# A nanobody on the exposed strands of RimP

The nanobody covered a patch of β-strands and a short connecting loop on RimP, a ribosome maturation factor from Porphyromonas. The patch mixed basic and acidic side chains with small hydrophobic surfaces and an accessible strand edge. All structures and binding effects described here were computed, and none was measured.

Target sequence: MSLDTAIIEKYIQELLSPEEFIVKITLSPSNDIDVIIDSEKGITIERCVTLSKEFEKSFNRDETDFSLQIGSACLTSPFSHPRQYQKHIGKPVRVITKEGVRFDGVLKSYNENSFCVVCSELVKSPDGRHRKRHYQDVEHIFRYEEIKSTTYRFD

Starting nanobody: QVQLVESGGGLVQAGDSLRLSCAASGRTISDYDMAWFRQAPGKEREFVAAIIDDDGFPYYADSVRGRFTISKDNAKNTVNLRMNSLKSEDTAIYYCAAVESRGKLVFGNPDEYDYWGQGTQVTVSS

The two are predicted to dock like this:
């Protein structure tokens, strides 16, 4: 059976636990397979090794010559899957929109279409009154297609 | 407070490259969002490029994307703008701008930035 990404995805998906998911699969013309996995609870190097061994049991290397790399998403990489938001609920994130606006705030919630970040923002002065700086928590809801990147912010 | 001084401007021909530098003093640039703006005669100041924090992702105006590169040099406390494939439309006074990092920033709005250099002239002849 020749390799393609749909077949690789199917076999990997059957090996994953419910909280684990595929972030990215690449397949080169020379059958170099690179799979990035992530988990709502985090994923260990040992788990990636176990997945590699189990995938290799599914394919006969004598019939199909391939190289395989299964790894986890880098903590500092931009989020590329909605489920990566789960483990960052309540944590600081940086959102950059396609329109060129940066939001630094705390990730409150997410779903398949959107996510919510709470940012501390300056409030405009009251009408005809003292001009004082005041910060207020503001909720922002983003659709994923509006976003250039979302990353975890180490502080 | 931070003080900004631009350098590296000059007269060049279309297709040439030029490197602008913005030297900061008084504070380290690690706590600042930094940007380059430019202003051509008779026009309003326009956004060129921004770099956010030390590890921030650079952001470019569409008119310069692929031709200009913004970078920080923390050891020298400078922000640089390398400009390749210069066009006559790039003729302007180029300004370095800075603001203390904060939760929300509209990169292209000059009113967001508190600190400005004096500017350096770039003239691109045909």
């Amino acid at each position: 059976m020749s390799l393609d990404t749909a077949i690789i995805e199917k076999y990997i998906q059957e090996l994953l636990s419910p909280e684990e998911f595929i972030v990215k699969i690449t397949l080169s013309p020379s059958n170099d397979i690179d799979v990035i996995i992530d988990s709502e609870k985090g994923i260990t190097i040992e788990r990636c090794v176990t997945l590699s061994k189990e995938f290799e049991k599914s394919f006969n290397r004598d019939e199909t010559d391939f190289s395989l790399q299964i790894g986890s998403a880098c903590l500092t990489s931009p989020f590329s899957h909605p489920r990566q938001y789960q483990k960052h609920i309540g944590k600081p994130v940086r959102v950059i929109t396609k329109e060129g606006v940066r939001f630094d705030g705390v990730l409150k919630s997410y779903n398949e279409n959107s996510f919510c970040v709470v940012c501390s923002e300056l409030v405009k002065s009251p009408d005809g009154r003292h001009r004082k700086r005041h910060y207020q928590d503001v909720e922002h809801i983003f659709r994923y297609e509006e976003i250039k990147s979302t990353t975890y912010r180490f502080d | 407070q931070v003080q900004l001084v631009e350098s590296g401007g000059g007269l060049v021909q279309a297709g040439d490259s030029l490197r602008l530098s913005c030297a900061a003093s008084g504070r380290t640039i690690s706590d600042y969002d930094m940007a380059w703006f430019r202003q051509a005669p008779g026009k309003e100041r326009e956004f060129v490029a921004a770099i956010i924090d030390d590890d921030g992702f650079p952001y470019y105006a569409d008119s310069v994307r692929g031709r200009f590169t913004i970078s920080k040099d923390n050891a020298k406390n400078t922000v640089n703008l390398r400009m390749n494939s210069l066009k006559s439309e790039d003729t302007a006074i180029y300004y370095c701008a800075a603001v203390e990092s904060r939760g929300k920033l509209v990169f292209g709005n000059p009113d967001e930035y508190d600190y400005w250099g004096q500017g350096t002239q770039v003239t691109v002849s045909s």

Numbering is sequential along each chain rather than by an antibody scheme. Each variant was made from, and compared with, the best design so far, called the parent.

## The CDR3 strand

The first variant combined Ser101→Leu and Leu105→Asn in CDR3. Ser101 had only grazed target Arg102, whereas Leu105 lay against that arginine and hydrogen-bonded to it, backbone to backbone. The variant came out behind in the prediction, with no reliable pose. Asparagine may have covered the arginine's aliphatic stem poorly, though either mutation could have been responsible.

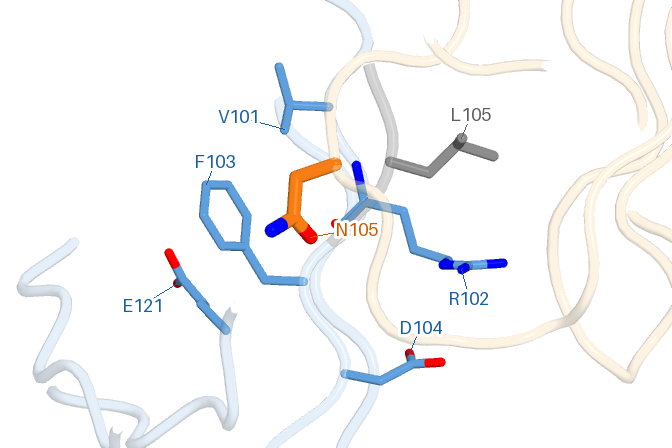
Leu105→Asn, laid onto the parent's pose near target Val101, Arg102 and Phe103, with the old side chain gray, the new one orange and target residues blue. The close-ups each come from a single predicted structure, whose polar contacts are dashed; the discussion ignores those that don't recur across predictions.

Next came Lys104→Asn and Phe107→Tyr. The lysine had rested on target Val101, Phe103 and Glu121; the phenylalanine touched target Ile96, Gly100 and Arg102 and shared a backbone hydrogen bond with Gly100. This pair was predicted to bind more weakly and could not be placed confidently. A shorter side chain or a poorly accommodated hydroxyl might have spoiled the packing.

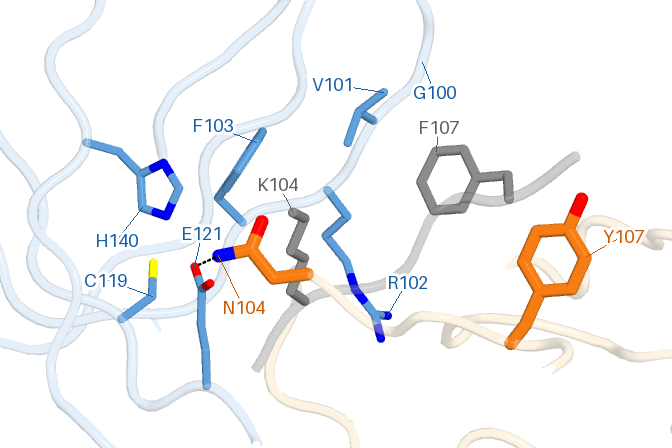
Lys104→Asn and Phe107→Tyr, with target Gly100, Val101, Arg102, Phe103 and Glu121.

Leu105→Gln and Val106→Leu changed neighbors that had sat on target Arg102 and Val101, respectively. The prediction put this variant behind and left its pose uncertain. Added polarity at 105 could have hurt, as could losing a β-branched residue well suited to a strand.

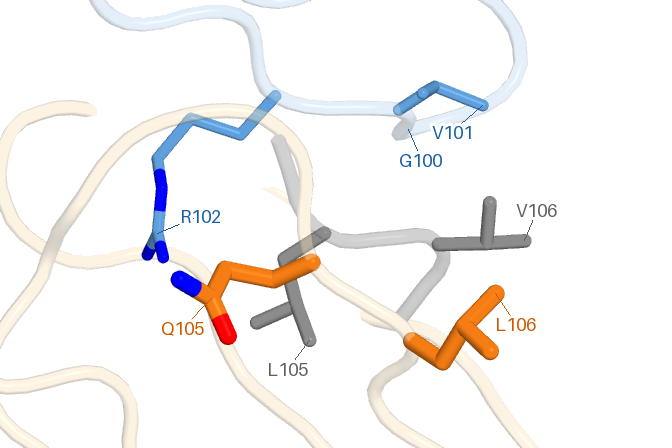
Leu105→Gln and Val106→Leu beside target Gly100, Val101 and Arg102.

Arg102→Tyr and Gly103→Val altered the nanobody where its own Arg102 made a backbone hydrogen bond to target Arg102, and Gly103 paired with the backbone of target Asp104. Predicted binding was weaker, and no dependable pose emerged. The new side chains perhaps disturbed the loop shape needed for that pairing.

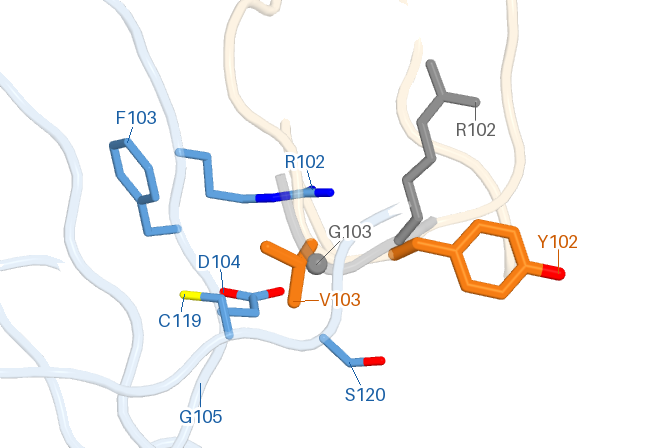
Arg102→Tyr and Gly103→Val, laid onto the parent's pose near target Arg102, Phe103 and Asp104.

## CDR1 and CDR2 alongside the strand

Asp33→Tyr in CDR1 was paired with Pro58→Asp in CDR2. Asp33 had formed a salt bridge with target Arg102, and Pro58 had brushed target Lys148. The variant came out behind in the prediction, without a convincing placement. Removing the arginine's charge partner was a plausible cause, although the proline was lost too.

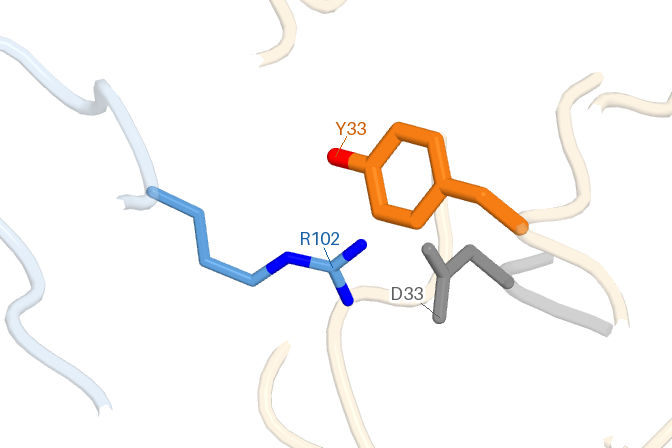
Asp33→Tyr beside target Arg102.

Gly56→Ile and Gly103→Ala replaced a CDR2 glycine that had no lasting target contact and the CDR3 glycine bonded to target Asp104. This variant was predicted to bind more tightly and became the parent. Ile56 made no steady contact either, and Ala103 kept the backbone bond, so the contacts did not explain the gain. Stiffer loops were one possibility.

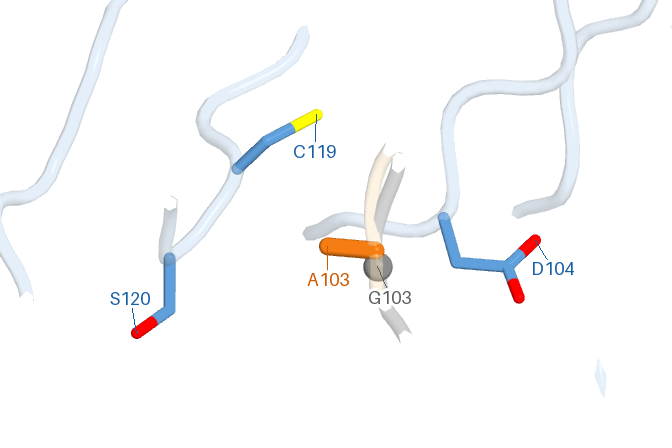
Gly103→Ala near target Asp104, Cys119 and Ser120.

Tyr59→Glu and Leu105→Tyr followed. In the new parent, Tyr59 lay on target Gly100 and hydrogen-bonded to the backbone of target Lys98, while Leu105 retained its backbone bond to target Arg102. The variant fell far behind in the prediction and had no trustworthy pose. Glutamate offered neither a flat ring nor a hydroxyl donor, and tyrosine may have fitted poorly at 105.

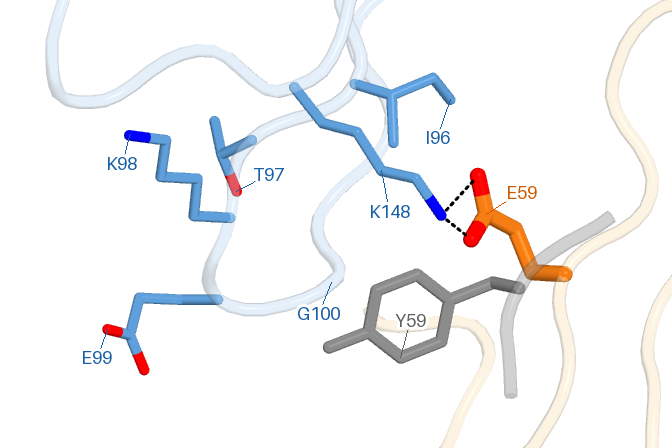
Tyr59→Glu beside target Lys98, Glu99 and Gly100.

Tyr59→Ser and Phe107→Leu removed both rings that had rested on target Gly100. Much weaker binding was predicted, and the pose was unresolved. Serine was probably too short to reach the target loop, and leucine may have covered the surface around target Ile96 less fully.

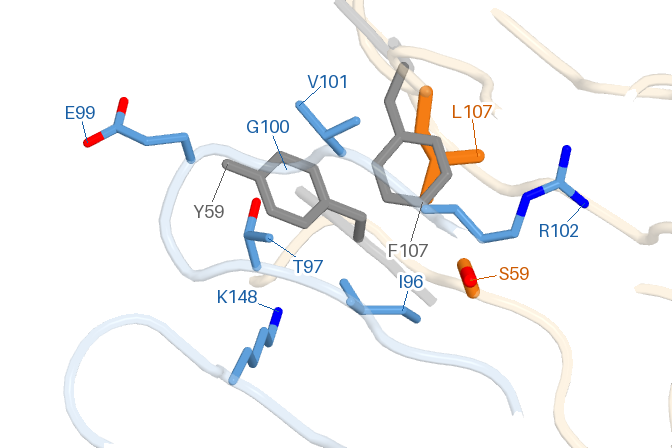
Tyr59→Ser and Phe107→Leu, with target Ile96, Gly100 and Arg102.

## CDR2 and the basic patch

Ile52→Thr and Phe57→Tyr both lay in CDR2. Ile52 had leaned on target Arg102, and Phe57 only skimmed target Ile96, Lys148 and Ser149. The pair came out ahead in the prediction and was carried forward. Thr52 hydrogen-bonded to target Arg94, Tyr57 settled against Ile96 and Lys148, and the nanobody's unchanged Asp54 gained a salt bridge to Arg94. Better polar pairing and firmer ring packing could both have contributed.

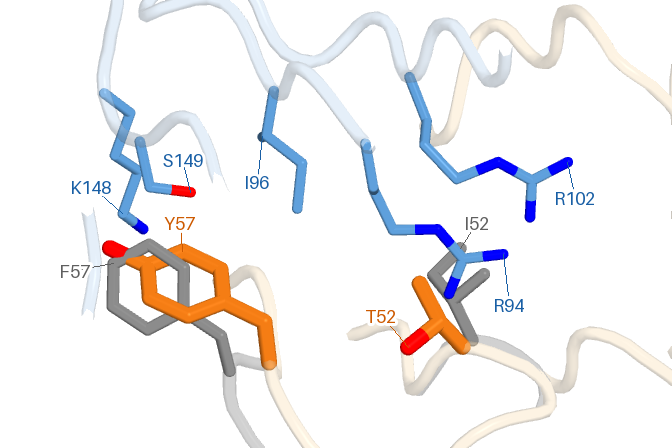
Ile52→Thr and Phe57→Tyr among target Arg94, Ile96, Arg102 and Lys148.

Tyr57→Lys and Tyr59→Lys replaced the ring on target Ile96 and Lys148 and the ring on target Gly100, whose hydroxyl bonded to the backbones of Lys98 and Gly100. The variant was predicted to bind far more weakly, with no credible pose. It probably suffered from losing aromatic surface while bringing positive charge toward target lysines.

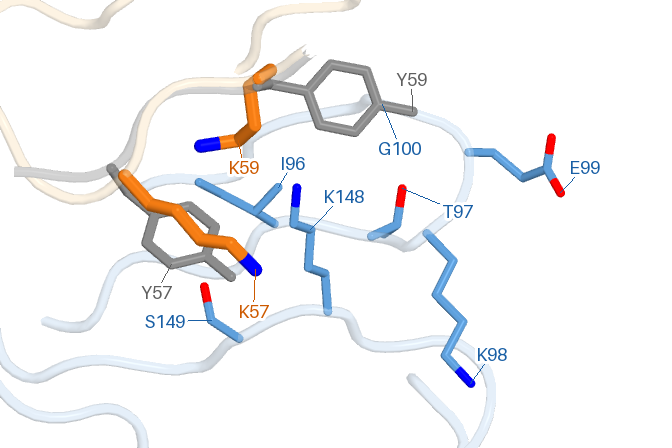
Tyr57→Lys and Tyr59→Lys, laid onto the parent's pose near target Ile96, Lys98, Gly100 and Lys148.

Pro58→Thr and Ser101→Gly changed residues that had made only glancing contact with target Lys148 and Arg102, respectively. Tighter binding was predicted, and this became the parent. Neither new residue touched the target steadily, and Tyr59 lost its bonds to the target Lys98 and Gly100 backbones. Nothing in these contacts accounted for the gain, which may have reflected loop geometry.

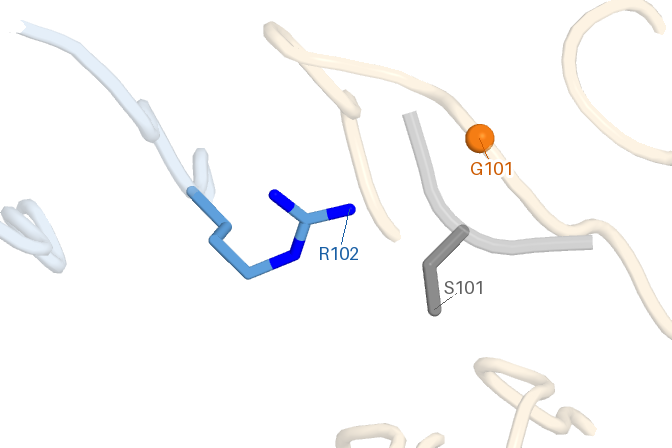
Ser101→Gly near target Arg102.

## Around the target's central arginine

Ala103→Gly and Leu105→Phe involved the residues paired with the backbones of target Asp104 and Arg102, with Leu105 also lying against the arginine. The variant came out far behind in the prediction. Those contacts survived, but the nanobody's Arg102 lost its backbone bond to target Arg102 and lay near the like-charged target Arg153, while Gly101 took up a bond to target Arg102. The loop had apparently shifted unfavorably.

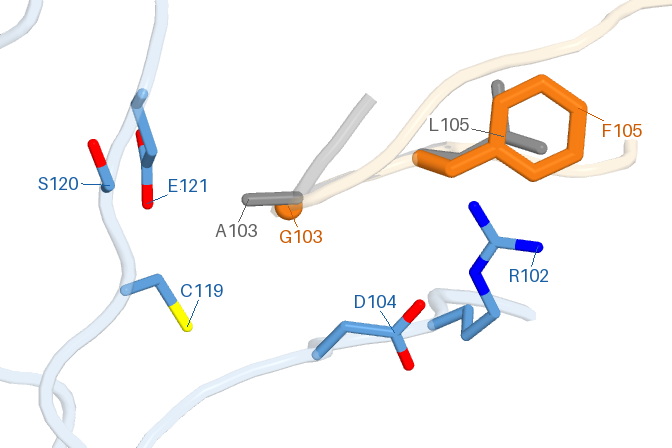
Ala103→Gly and Leu105→Phe, with target Arg102, Asp104 and Glu121.

Arg102→Lys and Leu105→Pro replaced two nanobody residues that had bonded to target Arg102 through their backbones. Predicted binding was much weaker, and no pose was secure. Proline lacks an amide hydrogen and so probably broke the strand pairing, though the lysine's effect could not be separated.

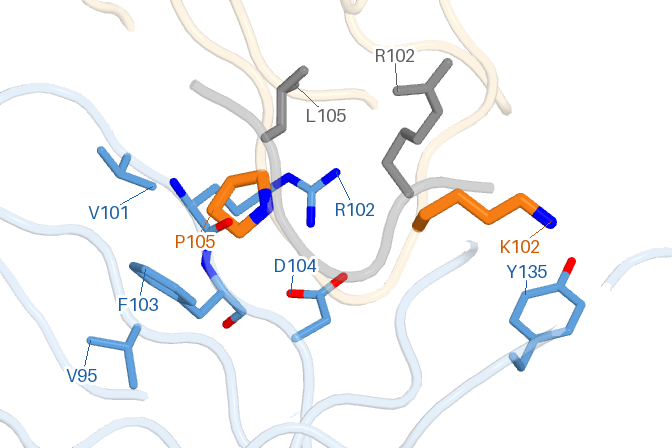
Arg102→Lys and Leu105→Pro, laid onto the parent's pose along target Val101, Arg102, Phe103 and Asp104.

Asp53→Glu lengthened a CDR2 acid that had formed a salt bridge with target Arg94, and Val106→Glu replaced the residue on target Val101. The variant came out about level in the prediction, so the parent stayed. Glu53 reached both target Arg94 and Arg102, and Glu106 still lay against Val101. Position 106 seemed to tolerate charge, unless the two effects canceled.

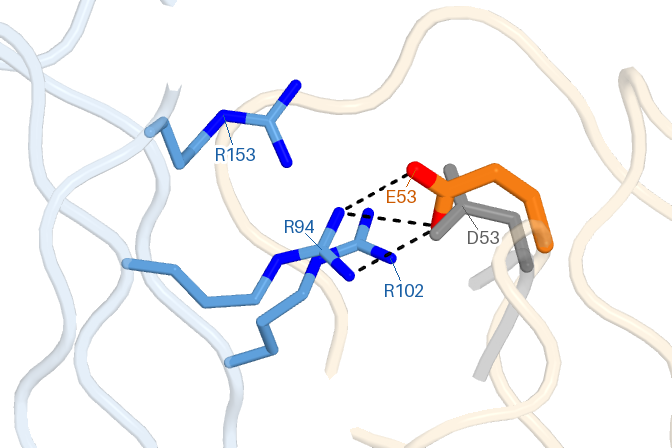
Asp53→Glu with target Arg94, Arg102 and Arg153.

Ala103→Gly returned with Lys104→Arg. The alanine had bonded to target Asp104, and the lysine spanned target Val101, Phe103 and Glu121. Predicted binding was essentially unchanged, and the parent was retained. Gly103 kept the bond, Arg104 touched Phe103 and Glu121 but not Val101, and nanobody Asp114 gained a salt bridge to target Arg133. Glycine's apparent harmlessness here pointed toward Leu105→Phe as the earlier liability, without proving it.

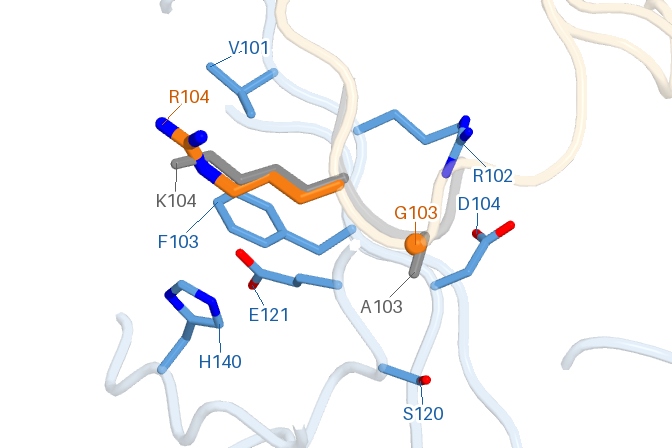
Ala103→Gly and Lys104→Arg, with target Val101, Phe103, Asp104 and Glu121.

Asp33→Leu and Tyr59→Phe removed the acid paired with target Arg102 and a hydroxyl that, in this parent, bonded to the backbone of target Glu99. The prediction placed the variant far behind. Leu33 scarcely reached the arginine, while Phe59 kept the ring's contact with target Glu99 and Gly100 but lost the bond. Nanobody Asp53 gained a salt bridge to target Arg102, and Tyr57 moved from target Lys148 to Ser149. These adjustments seemingly failed to replace the lost polar contacts.

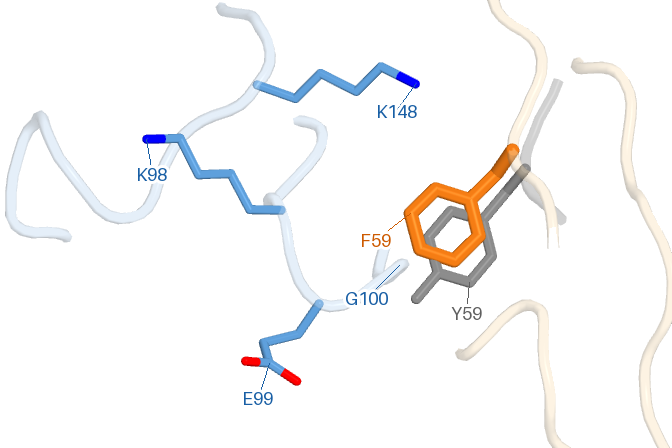
Tyr59→Phe beside target Lys98, Glu99 and Gly100.

Ala103→Tyr and Leu105→Met changed the residue bonded to target Asp104 and the one bonded to and lying on target Arg102. This variant was predicted to bind far more weakly. Both backbone bonds held and Met105 still touched the arginine, but Tyr103 now lay on target Glu121, which nanobody Lys104 no longer contacted. The ring may have displaced the lysine, and methionine may have fitted less snugly than leucine.

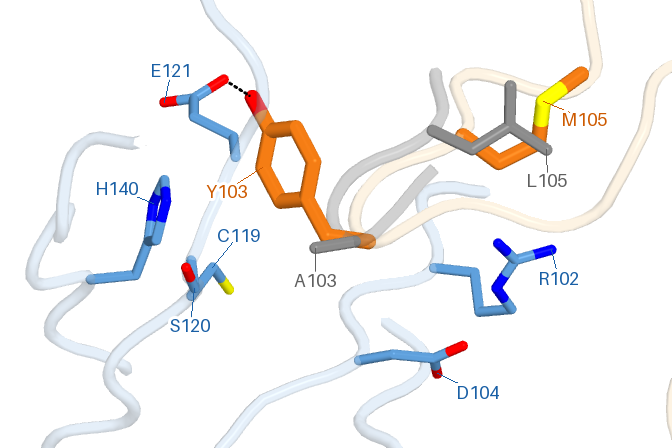
Ala103→Tyr and Leu105→Met, with target Arg102, Asp104 and Glu121.

## What this surface asks of a binder

The best design carried Ile52→Thr, Gly56→Ile, Phe57→Tyr, Pro58→Thr, Ser101→Gly and Gly103→Ala. It came out far ahead of the starting nanobody in the prediction, although its modelled interface was only moderately confident.

Final nanobody: QVQLVESGGGLVQAGDSLRLSCAASGRTISDYDMAWFRQAPGKEREFVAAITDDDIYTYYADSVRGRFTISKDNAKNTVNLRMNSLKSEDTAIYYCAAVEGRAKLVFGNPDEYDYWGQGTQVTVSS

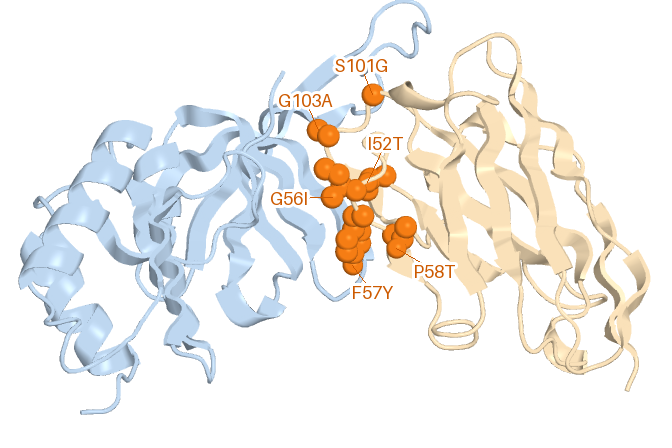
The final complex, with the target pale blue, the nanobody pale orange and side chains that differ from the start as orange spheres.

Because mutations came in pairs, preferences at single positions remained inferences. The predictions favored a CDR3 strand whose backbone at 103, 105 and 107 paired with target Asp104, Arg102 and Gly100. Along that strand they favored glycine or alanine at 103, a long basic side chain at 104, leucine at 105 and phenylalanine at 107, while 106 accepted valine or glutamate.

Beside the strand, they favored acids at binder positions 33, 53 and 54 facing target Arg102 and Arg94, Tyr57 against target Ile96 and Lys148, and Tyr59 offering its ring and hydroxyl to the target loop at Lys98 to Gly100. On these predictions, a designer should avoid bulk at 103, lysines in place of the CDR2 tyrosines, and any of the tested replacements for Asp33, Tyr59, Leu105 or Phe107.